# Tuning a minibinder against a halobacterial DUF2382 protein

The starting design is a helical minibinder of 94 residues that lies along an acidic face of its target, a DUF2382 domain-containing protein from Halobacteria. All structures and binding outcomes here are model predictions, and experiments might show something different.

Target sequence: MEEQSDPSAIRSIAVTADDVVTGAERTLRSTDEVVLRVTPPFAGRMRARIHRVREGEYGVTDEEYGDPVPIHVDPTELIAELPTYPEPEETEDELRAEPERYTPERHREYHQQVVEDWRETVRERIVDETTLEWDGGHKRVSVKHLG

Starting design: GLSLEEEIAAIERDYERDMAAMMRQYEANMAIASAMRRLKNQGLDELIPPHLAPFAHYRMRRKIRANKRRIERELRRKLRRRIREAKARHAAQQ

Here is the predicted structure of the unmutated complex.
């Protein structure tokens, strides 16, 4: 029985909200290259899992896995109307504009609250459809949300 | 010279101009990348001008988006720094 190597067989990808939110956050902070990875063999229903693309793997991208090659999904593409990620300097300025005395502890607490609000918003906006892309093509697929 | 309010408004106009210029370049690059991907997906590689071949790579749109995010962050940080510096200069003139 031949292994399914054609990504066009895929009809849906399943993701967890935690993976999408975490992947988007890391991508927007520009600290790592983080994707959701769909690993062959390909079938109609696939799982996409968070994957950190290591810097030492730059020259060893999807092309190095041979045929079939894993598909990488940008987690920010899975979120409708993606809000701007909160920067610490922004939340610091907001806190200092208030009449209460600034302290670093109050800033940490406020910034964490703003980040959690951002995460909740993103979780609510995860799409139900997306377009997978690979070297030889593209296809619209359903996005299934795993709790 | 300029009041603090006038200086901040000028700083904000510079930011808006720079952001708009960045967005125009981003949109142009995305349009090129999408067009080149369309040609490649249709098997029309020979129609891709050699100098645009990198835009046909399936990861190019992701790279363009990442660069846009980087520049946006840089512009927002520059805006904040300039406003903080203007406020500090005007406070020192007391």
């Amino acid at each position: 029985m031949e292994e399914q190597s054609d990504p066009s067989a895929i009809r849906s990808i399943a993701v967890t909200a935690d993976d999408v939110v975490t992947g988007a956050e890391r991508t927007l902070r520009s600290t790592d290259e983080v994707v959701l990875r769909v690993t062959p063999p390909f079938a109609g229903r696939m799982r996409a899992r968070i994957h950190r693309v290591r810097e030492g793997e730059y020259g060893v991208t999807d092309e190095e896995y041979g045929d079939p090659v894993p598909i990488h999904v940008d987690p920010t593409e899975l979120i409708a109307e993606l809000p701007t990620y909160p920067e610490p300097e922004e939340t610091e300025d907001e806190l200092r504009a208030e009449p209460e005395r600034y302290t670093p502890e109050r800033h940490r607490e406020y910034h964490q609250q703003v980040v959690e609000d951002w995460r909740e918003t993103v979780r609510e906006r995860i799409v139900d459809e997306t377009t997978l892309e690979w070297d030889g093509g593209h296809k619209r697929v359903s996005v299934k949300h795993l709790g | 010279g300029l009041s603090l309010e006038e200086e901040i408004a000028a700083i904000e106009r510079d930011y808006e101009r720079d952001m708009a210029a960045m967005m125009r370049q981003y949109e142009a690059n995305m349009a090129i990348a999408s067009a080149m991907r369309r040609l490649k997906n249709q098997g029309l590689d020979e129609l891709i001008p050699p100098h645009l071949a990198p835009f046909a790579h399936y990861r190019m749109r992701r790279k363009i988006r990442a660069n846009k995010r980087r520049i946006e962050r840089e512009l927002r940080r520059k805006l904040r720094r300039r406003i903080r510096e203007a406020k500090a200069r005007h406070a020192a003139q007391q």

The binder's third helix makes most of the contacts. Its R61, R62 and R65 form salt bridges with the target's E133, E33 and D74/E77, respectively, while R77, R80 and R84 meet an acidic patch at target E87, E90 and D93. Between these groups, binder R69 and R73 touch target L28. Binder Y58 joins R37, K40 and N41 of the first helix around target residues W134 to H138.

Each mutant is built on the best design so far, the incumbent, and compared with it.

## K40→H

Binder K40 forms a salt bridge with target D135. Following K40→H, the target is predicted to be bound about as well as by the incumbent. Histidine only grazes D135, and binder R80 loses its bridge to target D93, so neither pairing looks essential. K40 stays.

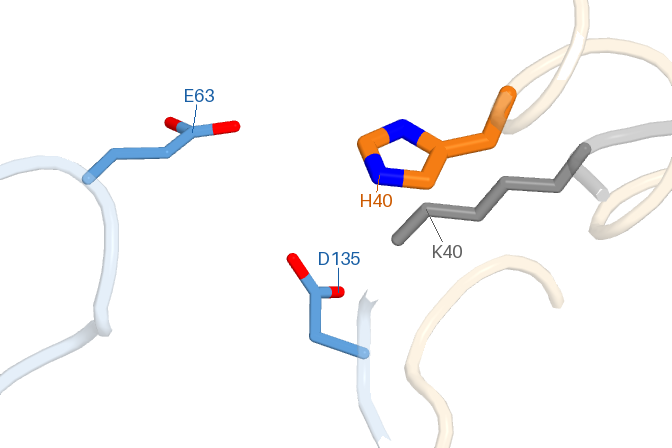
K40→H near target E63 and D135, with the old side chain in gray, the new one in orange and target residues in blue. In every panel, a dashed line is a polar contact in that particular model; the text counts only contacts that most of the models share.

## R73→N

Binder R73, midway along the third helix, hydrogen-bonds to the backbone of target L28. Assuming the binder acquires R73→N, the complex is expected to be less stable. The mutant cannot be placed reliably on the target, so its contacts are unknown, but asparagine may be too short to reach that backbone. R73 stays.

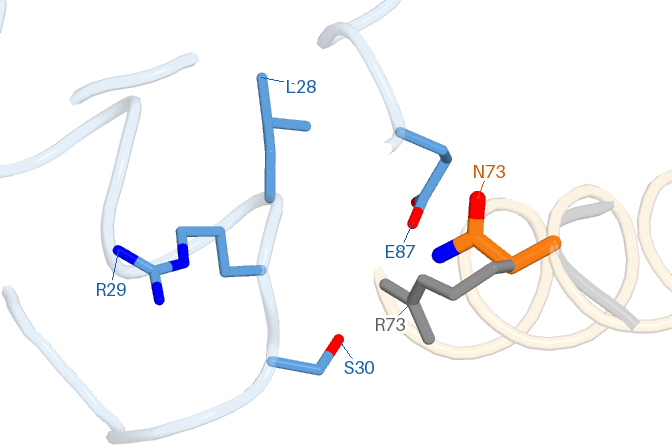
R73→N, laid onto the earlier pose, beside target L28, R29, S30 and E87.

## Y58→R/R62→K/R73→T

Binder Y58 rests against target W134 and D135, R62 pairs with target E33, and R73 holds the target's L28 backbone. The predicted effect of these swaps is a large impairment. No dependable binding arrangement emerges. Losing R73 plausibly contributes, given the previous mutant, but the other swaps may hurt too. None is kept.

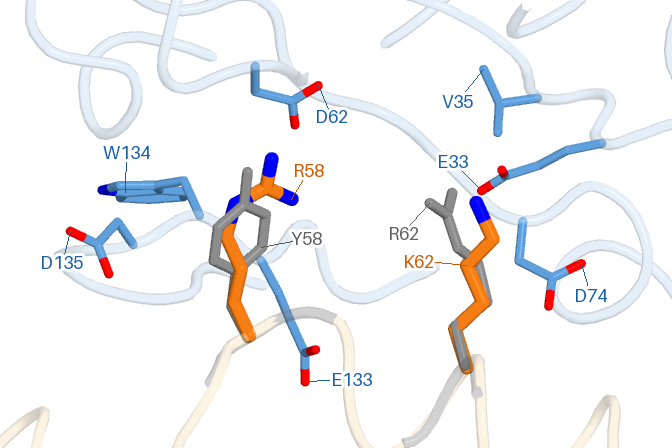
Y58→R and R62→K, laid onto the earlier pose, near target E33, D74, W134 and D135.

## R61→H

Binder R61 makes a salt bridge with target E133. After R61→H, modelled binding is about as good as the incumbent's. Histidine finds no lasting contact, which suggests that this bridge adds little. The incumbent stands.

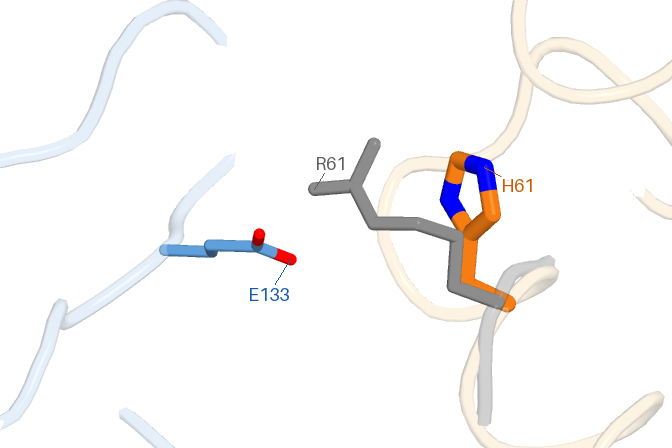
R61→H beside target E133.

## R69→Y

Binder R69, in the third helix, leans on target L28. With R69→Y, the complex is predicted to be far more stable, and this mutant becomes the incumbent.

The tyrosine nestles against target T27, L28, T76 and L82 and hydrogen-bonds to T76. These leucines and threonines form an uncharged patch on an acidic surface, and a rigid ring with a hydroxyl probably suits it better than a flexible, charged arginine. Elsewhere, binder N41 now touches target G137, R61 bridges to target E77, and R76 meets target T84.

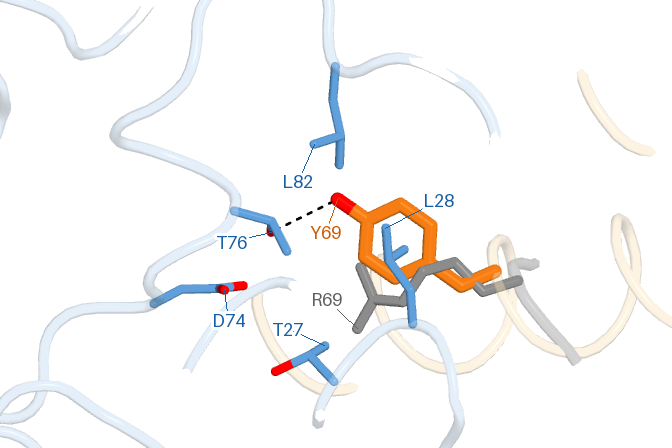
R69→Y among target T27, L28, D74, T76 and L82.

## K40→H/R59→F/R65→V

Binder K40 pairs with target D135, R59 touches the target's Y58 and bridges to its D62, and R65 bridges to target D74 and E77. The computed result is a large impairment, so the swaps are dropped.

H40 hydrogen-bonds to D135, and F59 keeps the tyrosine contact without the salt bridge. V65 hardly reaches the acids, and binder Y69 loses its hold on target T27 and its hydrogen bond to T76. Since K40→H alone was tolerated earlier, the lost arginines are the likelier causes.

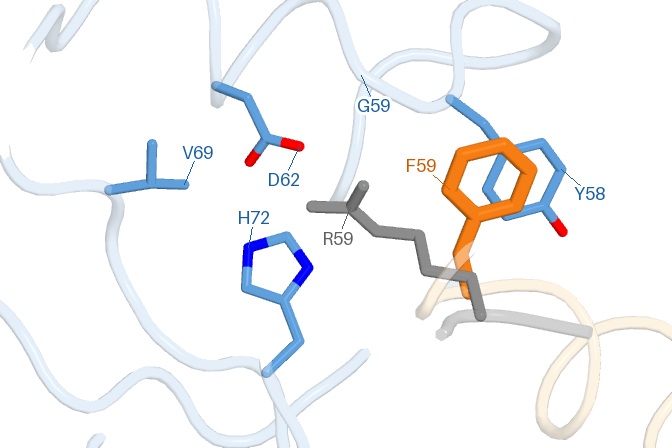
R59→F near target Y58, D62, V69 and H72.

## R77→Q

Binder R77 forms a salt bridge with target E87. Following R77→Q, the target is expected to be bound about as well as before. Glutamine only brushes E87, and the recently gained contacts of binder N41 and R61 disappear. Water competes well for surface charges, which may explain why the bridge is dispensable. R77 stays.

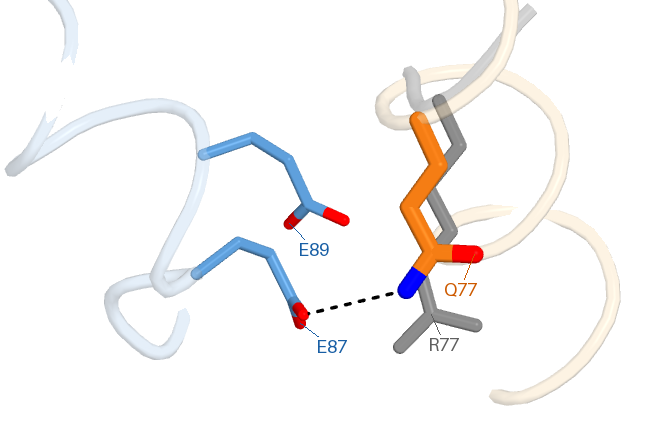
R77→Q beside target E87 and E89.

## R37→Y/R59→N/R61→H

In the incumbent, R37 hydrogen-bonds to the target backbone at W134 and G137, R59 contacts target Y58 and D62, and R61 bridges to target E77 and E133. With these swaps, the modelled complex is about as stable as before.

Y37 preserves the backbone bonds and lies against E133, N59 still touches target Y58, and H61 hydrogen-bonds to E133. Neutral contacts seem able to stand in for the salt bridges here. The incumbent is unchanged.

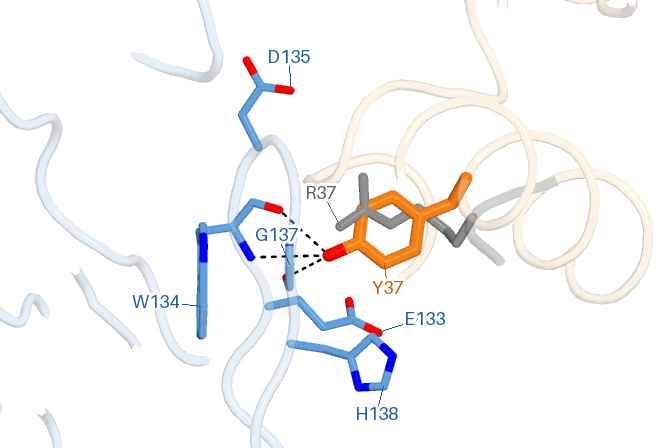
R37→Y near target E133, W134, D135, G137 and H138.

## R37→Q

This swap alters only binder R37, with its bonds to the target's W134 and G137 backbone. The prediction is a probable wash. Glutamine gives up those bonds and scarcely meets target E133, while binder R62 gains a hydrogen bond to target Y58. Position 37 apparently carries little load, and the swap is set aside.

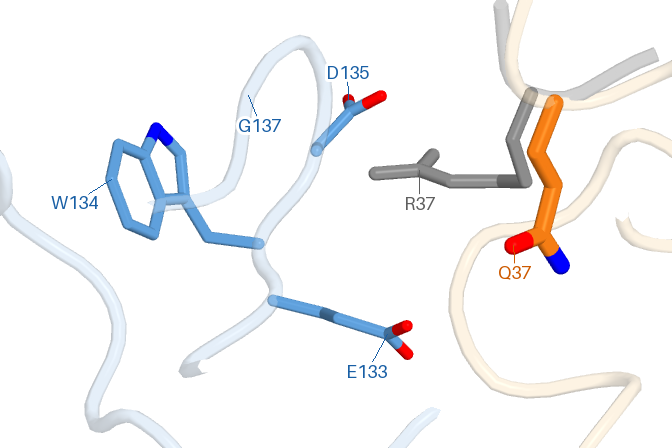
R37→Q near target E133, W134, D135 and G137.

## K40→R

Binder K40, the partner of target D135, trades one positive side chain for another. After K40→R, predicted binding roughly matches the incumbent's. Arginine makes only glancing contact with D135, again suggesting that this bridge is optional. K40 stays.

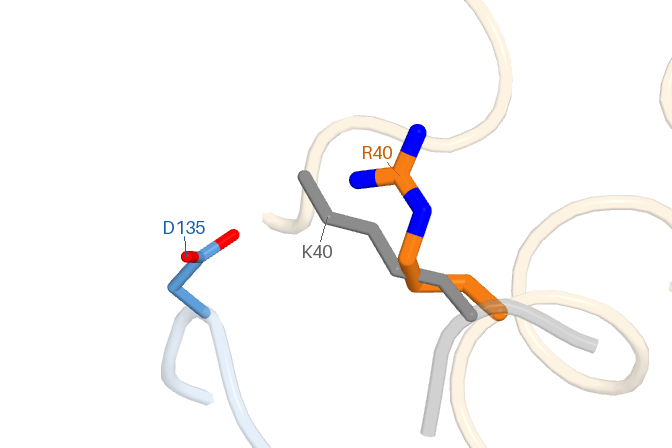
K40→R beside target D135.

## R73→P/R80→K/R84→E

Binder R73 now contacts target L28, S30 and E87. R80 lies against target E90, and both R80 and R84 bridge to target D93. Assuming the binder acquires these swaps, the complex is predicted to be far less stable.

The mutant has no trustworthy placement, leaving only general chemistry as a guide: proline can break the middle of a helix, and glutamate may repel D93. Their effects cannot be separated, and all three swaps are discarded.

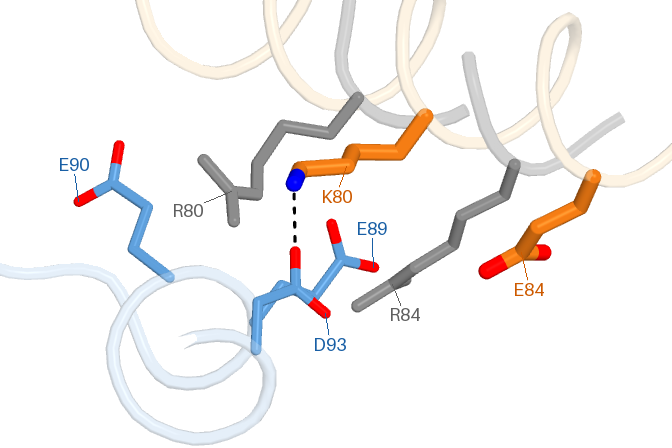
R80→K and R84→E near target E89, E90 and D93.

## R37→Q/Y58→P/R61→K

Binder R37 bonds to the target's W134 and G137 backbone, Y58 covers target W134 and D135, and R61 pairs with target E77 and E133. The computed verdict is a probable improvement, and all three swaps enter the incumbent.

P58 sits against E133, W134 and D135, K61 keeps the E133 bridge, and Q37 is nearly out of contact. Binder N41 also gains target G136, and binder H57 reaches D135. Position 58 is at the start of the third helix, where proline fits well and may steady the backbone. R37→Q alone changed little, but neither other swap is tested alone, so the credit belongs to the set.

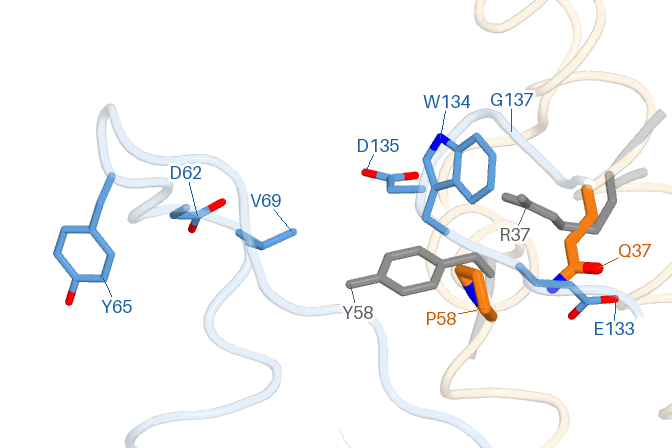
Y58→P and R37→Q with target residues including E133, W134, D135 and G137.

## K87→R

Binder K87, late in the third helix, has no persistent contact with the target. Following K87→R, the target is predicted to be bound about equally well. Arginine finds no partner either, as might be expected beyond the edge of the interface. K87 stays.

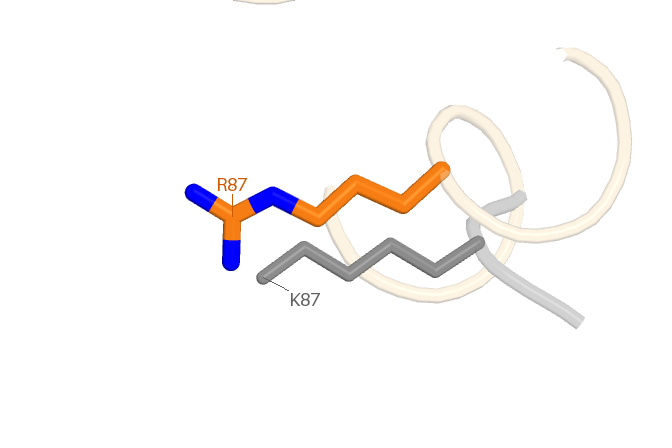
K87→R, with no target residue close enough to draw.

## A56→V/R59→E/R65→H

Binder A56, in the second helix, skims target D135, while R59 touches target Y58 and R65 bridges to target D74 and E77. With these swaps, the complex is expected to be much less stable.

V56 has no steady contact, and E59 still meets Y58. H65 hydrogen-bonds to E77, but the salt bridges are gone, and binder N41 and H57 lose contacts too. Removing positive charge and adding an acid probably suits this surface poorly. None is kept.

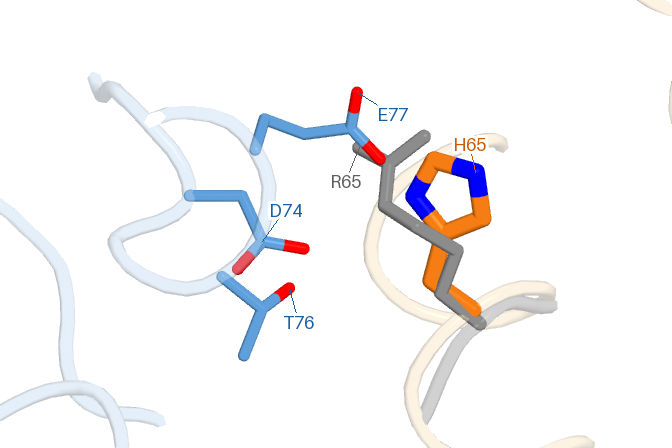
R65→H beside target D74, T76 and E77.

## N41→H/R73→K/R76→K

Binder N41 lies along target G136 to H138, R73 contacts target L28 and E87, and R76 engages target T84, the Y85 backbone and E90. The predicted effect is a large impairment, and the incumbent stands.

H41 contacts only G136, and K76 only T84. K73 preserves the arginine's contacts, so the losses at 41 and 76 are the more visible suspects, though no swap is isolated.

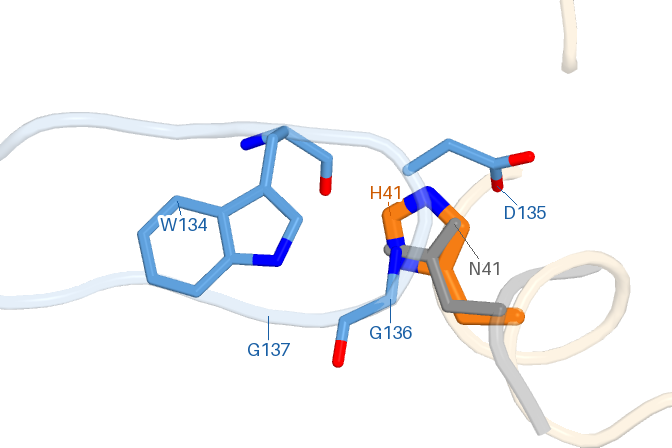
N41→H near target W134, D135, G136 and G137, with the old binder laid onto the new pose.

## R62→L/R65→H/Y69→K

Binder R62 bridges to target E33 and contacts V35, Y58 and D74. R65 pairs with target D74 and E77, and Y69 fills the uncharged patch. After these swaps, modelled binding is far weaker than the incumbent's.

The binder sits differently: L62 meets target Y58, V69, P70 and H72, H65 has no stable partner, and K69 takes over D74 and E77. Removing neighboring anchors together likely undoes the original fit. The swaps are dropped.

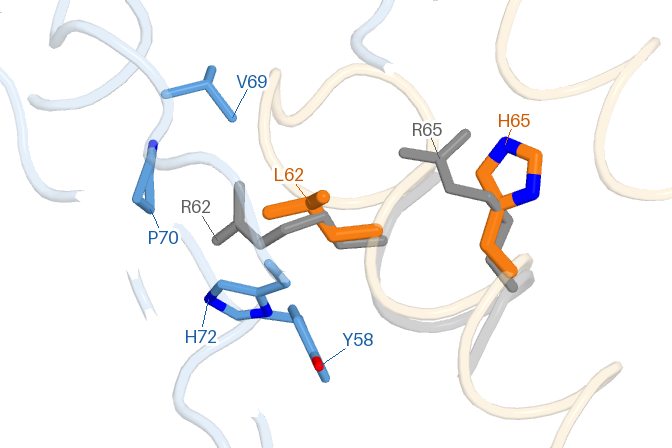
R62→L and R65→H near target Y58, V69, P70 and H72, with the old binder laid onto the new pose.

## R62→V

Here binder R62 changes alone. Besides bridging to target E33, it rests on target V35, Y58 and D74 and hydrogen-bonds to that tyrosine. With R62→V, the complex is predicted to be far less stable.

Valine just grazes D74, and binder N41, H57 and R76 shed contacts as well. This site appears to need arginine's reach and polar tip, and valine is also a poor helix former. R62 stays.

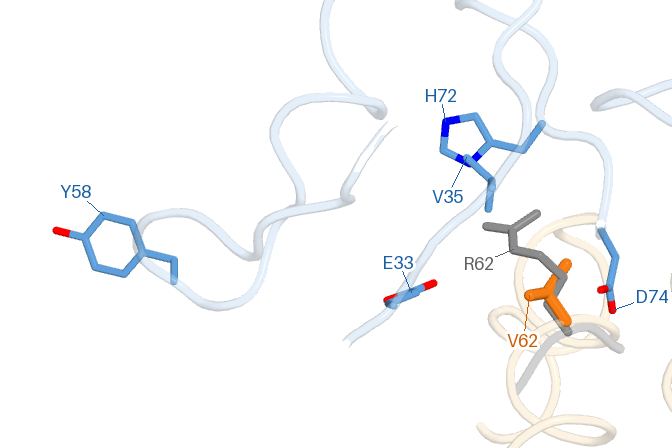
R62→V among target E33, V35, Y58, H72 and D74.

## What this target wants

The best design of the series carries R37→Q/Y58→P/R61→K/R69→Y. It is predicted to bind far better than the start, with a confidently modelled interface.

Final design: GLSLEEEIAAIERDYERDMAAMMRQYEANMAIASAMQRLKNQGLDELIPPHLAPFAHPRMKRKIRANKYRIERELRRKLRRRIREAKARHAAQQ

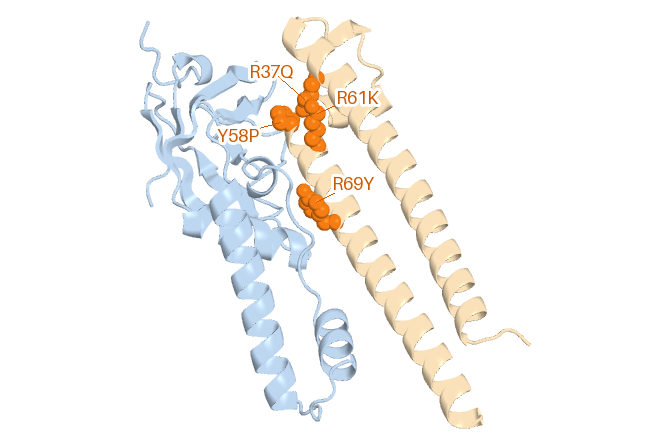
The final complex, with the target in pale blue, the binder in pale orange and side chains that differ from the start as orange spheres.

The predictions favor a positively charged helix with an aromatic residue at its center. Single swaps give the clearest evidence: tyrosine at binder position 69 for the patch around target L28 and T76, arginine at 62 for target E33 and Y58, and arginine at 73 for the target's L28 backbone. Combined swaps less directly support binder R65 facing target D74 and E77, along with binder N41, R76, and P58 accompanied by Q37 and K61.

Binder positions 37, 40, 61, 77 and 87 tolerate the swaps tried, so a visible salt bridge need not be an important one. The predictions argue against shortening the central arginines and, more tentatively, against placing proline mid-helix or adding acids opposite this already acidic face.